# Antibody Fv variants against a Xenorhabdus antirestriction protein

Target, an antirestriction protein from Xenorhabdus: MPNNELIMLDSLALSVVFPDKTPLERLFLGFLLANTASTLCSDYQPEQWTSRQVSELLTYMVPTRAETYSVYLPVTQLTVTLSADAFGLAVTAIVSARIAVPDTQNEEQLS

Starting Fv, with heavy chain (HC) and light chain (LC) each numbered sequentially: VH: QVQLVQSGAEVKKPGASVKVSCKASGYTFLEYNMHWVRQAPGQGLEWMGYINPFNGRTSYHQNFKDRVTMTRDTSISTAYMELSRLRSDDTAVYYCARGLFFNMYNSALAIWGQGTTVTVSS VL: DIVMSQSPSSLSASVGDRVTITCKSSQSVLHSQLGKSFLAWYQQKPGKSPKLLIYWADKLQSGVPDRFSGSGSGTDFTLTISSLQPEDFATYYCQQSLTPPTFGQGTKLEIK

The structures and binding effects below are all model predictions, and experiments might show something different.

Step 1. LC H31I, in CDR-L1, is predicted to weaken binding to the target. It trades a polar ring for a branched hydrocarbon. Neither version can be placed reliably on the target, so contacts cannot explain the drop. The starting Fv remains the reference, the best design so far and the one each edit is made on.

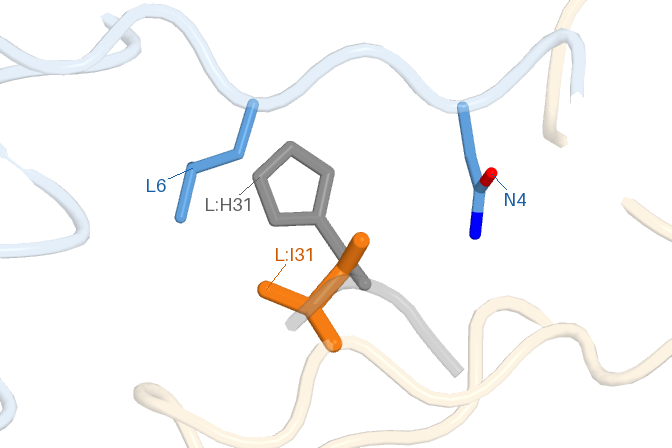
LC H31I near target N4 and L6, with the old binder laid onto the new pose (old side chain gray, new orange, target residues blue). Throughout, dashed lines are the polar contacts of just the one model drawn; only those that persist from model to model count as bonds in the text.

Step 2. The HC F54S variant's modelled grip is looser than the reference's. Serine removes a broad aromatic surface from CDR-H2, which may leave less to bury, but the docking is uncertain both before and after. The phenylalanine stays.

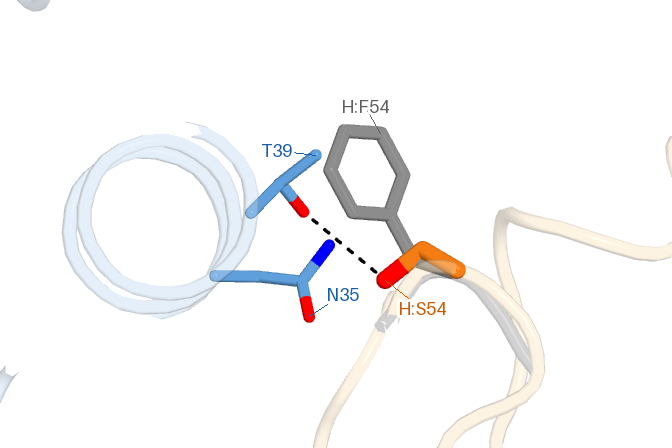
HC F54S near target N35 and T39, with the old binder laid onto the new pose.

Step 3. When HC F102L is introduced into the reference, predicted binding is weakened. This CDR-H3 position stays hydrophobic but loses its ring, so shape or size may matter here. Neither model is trustworthy enough to check that, and the edit is dropped.

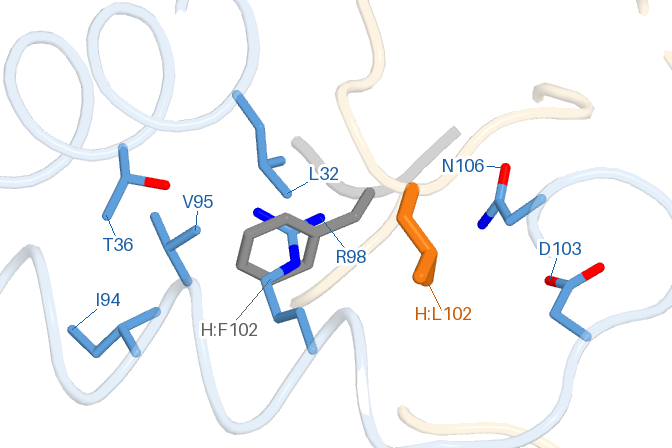
HC F102L among target L32, T36, V95 and R98.

Step 4. With LC W56Q, the Fv is expected to bind less tightly. A large indole in CDR-L2 becomes a flexible, polar amide. Lost packing is plausible, though both binding modes are unresolved. The reference keeps its tryptophan.

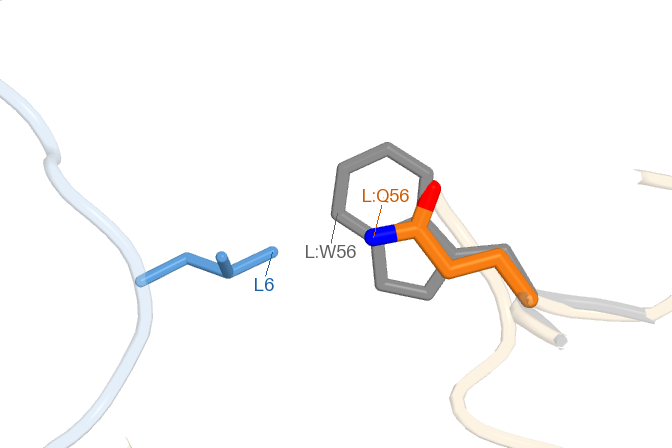
LC W56Q near target L6, with the old binder laid onto the new pose.

Step 5. HC N55Y, in CDR-H2, weakens computed binding. Tyrosine can still form hydrogen bonds, but it is bulkier and holds its polar group much farther from the backbone. With no dependable complex for either version, the cause stays open. The edit is set aside.

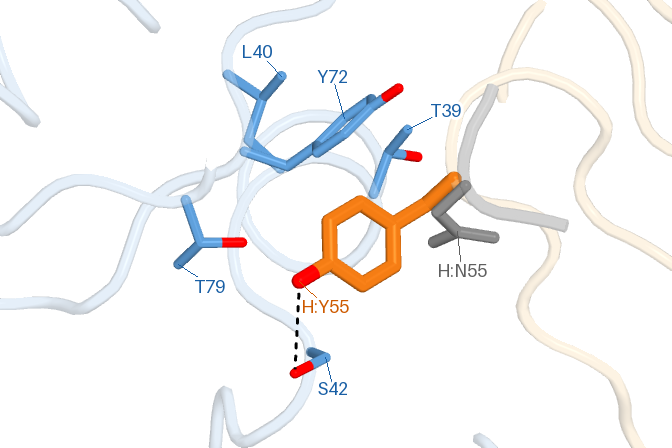
HC N55Y with target T39, L40, S42 and Y72.

Step 6. The HC E31D variant's predicted grip is tighter than before. The Fv now settles into a credible pose, where the CDR-H1 aspartate forms a salt bridge with target R98. Both residues are acidic, so the gain probably comes from geometry: aspartate holds its charge on a shorter, less flexible arm. This variant becomes the reference.

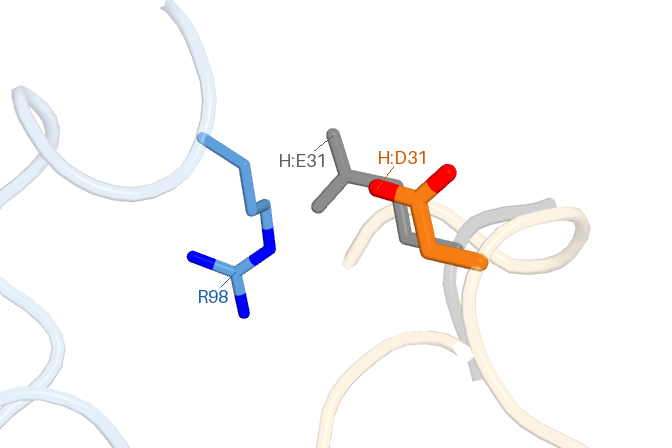
HC E31D beside target R98.

Step 7. When HC M104F goes into the reference, modelled binding is weakened. The CDR-H3 methionine rests against target F31, whereas the phenylalanine variant has no well-defined placement. A flexible chain can presumably fit against that target ring in a way a rigid ring cannot. Methionine is retained.

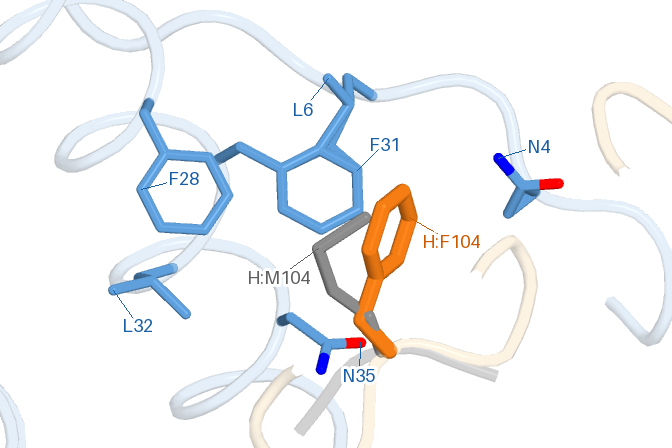
HC M104F with target F28, F31, L32 and N35.

Step 8. With HC F102Y, the Fv is predicted to bind more tightly. The phenylalanine lay against target L32, V95 and R98. Tyrosine keeps the L32 and R98 contacts, gives up V95 and adds a hydrogen bond to target T36. Next door, HC N103 gains hydrogen bonds to target T39 and the backbone of target N35. A ring with a polar tip seems to suit this patch, where hydrophobic and polar helix residues meet. The edit is carried forward.

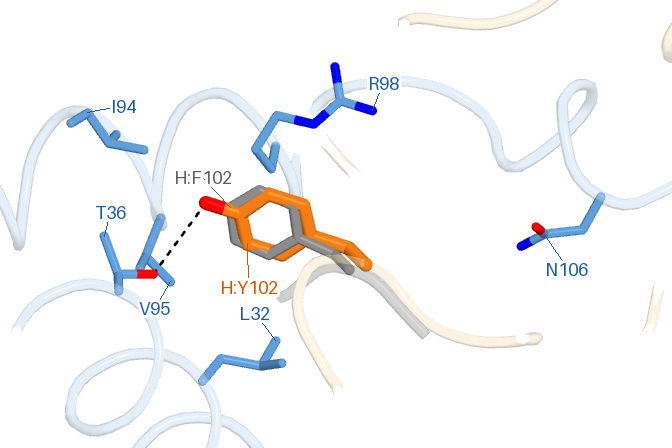
HC F102Y among target L32, T36, V95 and R98.

Step 9. LC H31I, now made on the updated reference, greatly weakens predicted binding. Here the histidine contacts target I7, and with isoleucine the pose becomes unreliable. A hydrophobic partner might seem to invite isoleucine, but this result and step 1 suggest that histidine's flat shape or polarity matters. Histidine stays.

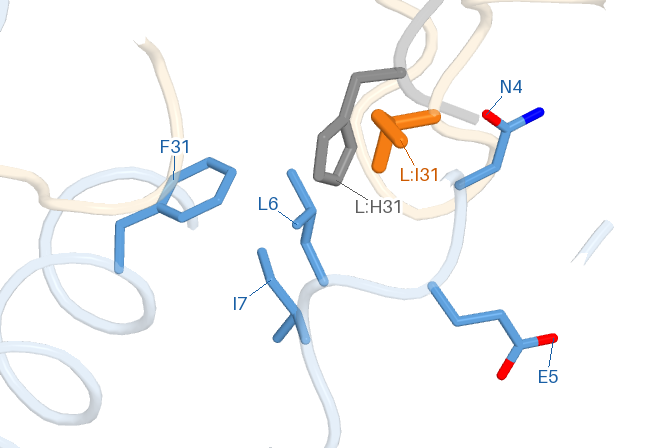
LC H31I with target N4, L6, I7 and F31.

Step 10. The HC Y102L variant's computed grip is far looser than before. Leucine has neither the ring that lies against target L32 and R98 nor the hydroxyl that bonds to target T36, and the Fv no longer docks convincingly. Together with step 3, this points to a need for an aromatic residue. The reference keeps tyrosine.

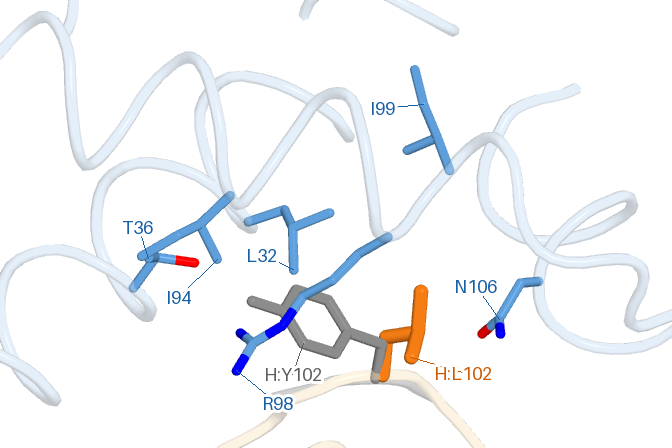
HC Y102L among target L32, T36, I94 and R98.

Step 11. When HC N103F is introduced, predicted binding is essentially unchanged. The CDR-H3 asparagine hydrogen-bonds to target N35, T36 and T39, while phenylalanine simply leans on the two threonines. The pose shifts, and HC Y102 loses its bond to target T36. In return, HC L30 meets target P74, HC M104 meets target L32, and HC Y105 bonds to the backbone of target P2. The new contacts apparently offset the lost polar network. With no net gain, the reference stands.

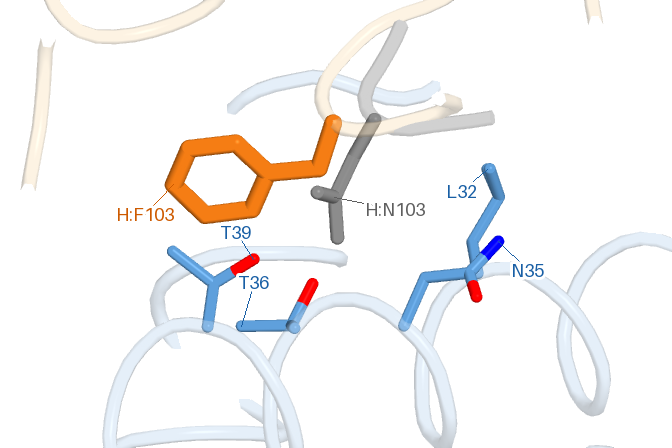
HC N103F with target L32, N35, T36 and T39.

Step 12. With HC M104P, the Fv is expected to bind far less tightly. In this reference, methionine touches both target F28 and F31, while the proline variant cannot be placed with any certainty. Proline has little reach and restricts the backbone, and either could spoil the fit against that aromatic pair. The edit is dropped.

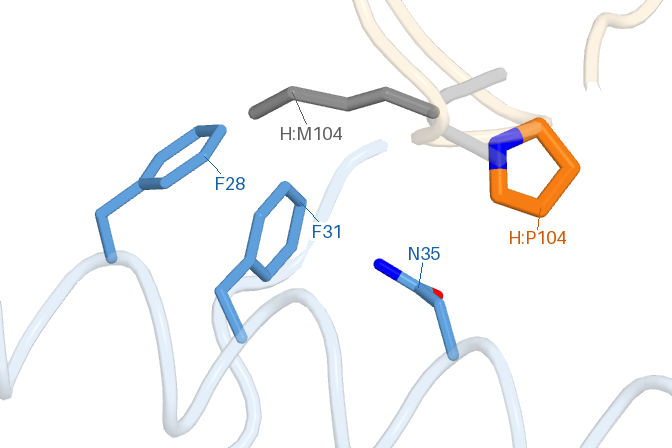
HC M104P with target F28, F31 and N35.

Step 13. HC D31W, in CDR-H1, weakens modelled binding. Tryptophan still lies against target R98 but cannot form the salt bridge. HC Y32 gains a hydrogen bond to that arginine, and HC Y105 gains packing and a hydrogen bond with target N4. These additions seem not to repay the lost charge pair, so aspartate stays.

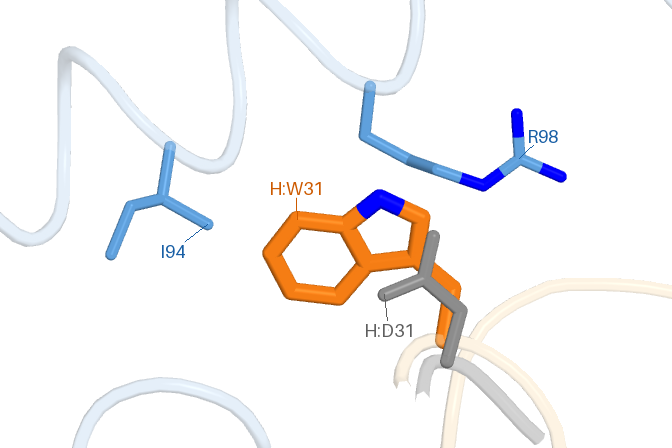
HC D31W beside target I94 and R98.

Step 14. The LC Q33L variant's predicted grip is much looser than the reference's. The CDR-L1 glutamine sits against target I7, and leucine leaves the binding mode unresolved. That contact does not explain so large a loss, since leucine should also suit a hydrophobic partner. Glutamine is kept.

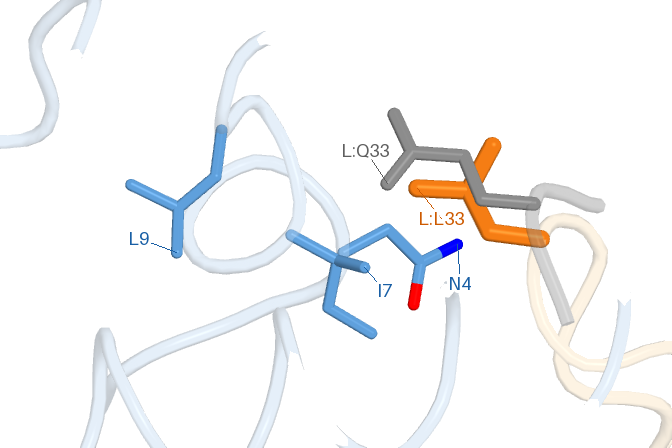
LC Q33L with target N4, I7 and L9.

Step 15. When HC F101T is introduced, computed binding is sharply weakened. The CDR-H3 phenylalanine contacts target F28, and the threonine variant finds no dependable pose. A small, polar side chain probably cannot replace this pairing of aromatic residues. The reference is unchanged.

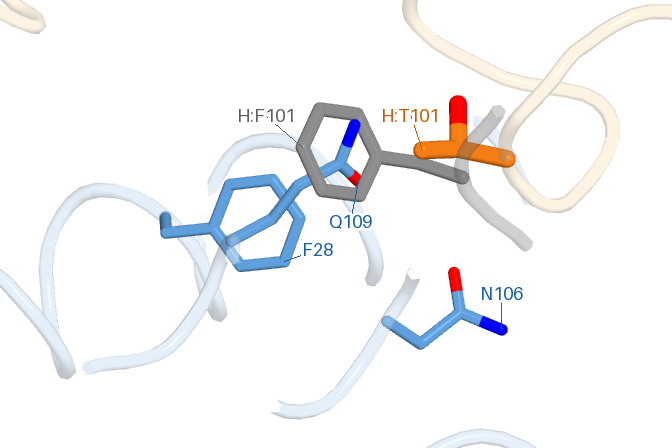
HC F101T with target F28, N106 and Q109.

Step 16. With HC Y105P, the Fv is predicted to bind far more tightly. The CDR-H3 tyrosine rested on target N35, which proline only grazes. The pose shifts, bringing HC L30 onto target P74, while HC N103 loses its bond to target T36 and LC Q33 leaves target I7. These contacts hardly account for the gain. Proline may instead hold the loop in a shape that presents its neighbours well. This variant becomes the reference.

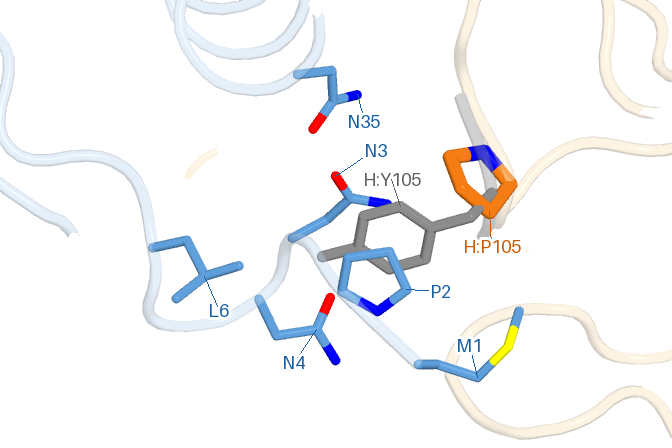
HC Y105P with target P2, N4, L6 and N35.

Step 17. LC T99W, in CDR-L3, leaves predicted binding about as it is. Threonine makes no consistent target contact, whereas tryptophan reaches target M1 and P2. The pose also shifts, bringing LC Q33 against target L6. Chain ends are often mobile, which may be why touching this one adds so little. The edit is not kept.

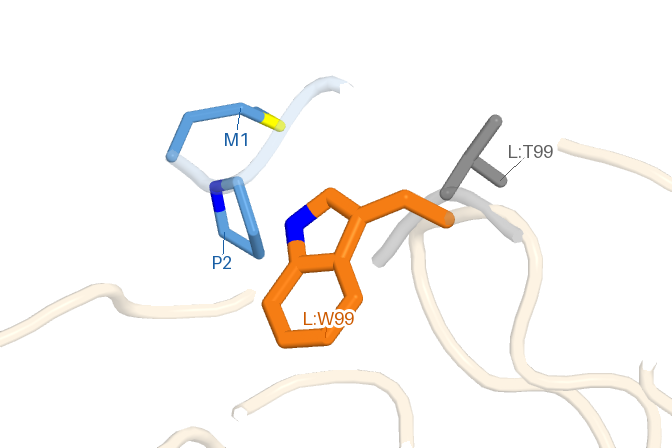
LC T99W beside target M1 and P2.

The best design overall is the step 16 variant, HC E31D+F102Y+Y105P, which has a confidently modelled interface and ranks far above the start in predicted binding.

Its sequence: VH: QVQLVQSGAEVKKPGASVKVSCKASGYTFLDYNMHWVRQAPGQGLEWMGYINPFNGRTSYHQNFKDRVTMTRDTSISTAYMELSRLRSDDTAVYYCARGLFYNMPNSALAIWGQGTTVTVSS VL: DIVMSQSPSSLSASVGDRVTITCKSSQSVLHSQLGKSFLAWYQQKPGKSPKLLIYWADKLQSGVPDRFSGSGSGTDFTLTISSLQPEDFATYYCQQSLTPPTFGQGTKLEIK

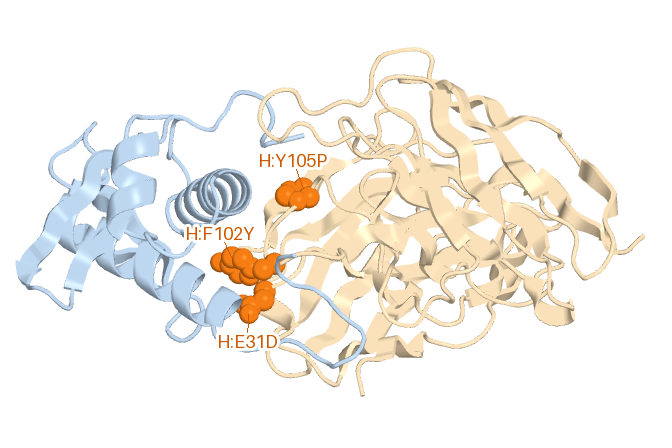
The whole final complex, with the target pale blue, the binder pale orange and the side chains of HC E31D+F102Y+Y105P as orange spheres.

The predictions favor a binder that covers the target's hydrophobic helix face with aromatic and aliphatic side chains. In the final model, target F28 is met by HC F101, HC M104, LC L34 and LC W56. LC L34 also covers target L27 and F31, with LC H31 joining it on the latter. HC 102 does best as tyrosine, whose ring lies against target L32 and R98 while it bonds to target T36. HC 105 favors proline, probably for loop shape.

Around that core, the models favor a short acidic residue at HC 31 to pair with target R98. HC F54 supplies a ring against target T39, L40, Y72 and P74, and HC L30 also touches that proline. HC N52, N55 and N103 hydrogen-bond to target T39, and HC R57 to target S38, although phenylalanine does about as well at HC 103.

The predictions argue against removing the rings at HC 54, 101 and 102 or LC 56, putting phenylalanine or proline in place of the flexible HC M104, placing bulky aromatics at HC 31 or 55, and making LC H31 or Q33 aliphatic. Extra contact with the target's N-terminal tip brings no clear predicted benefit.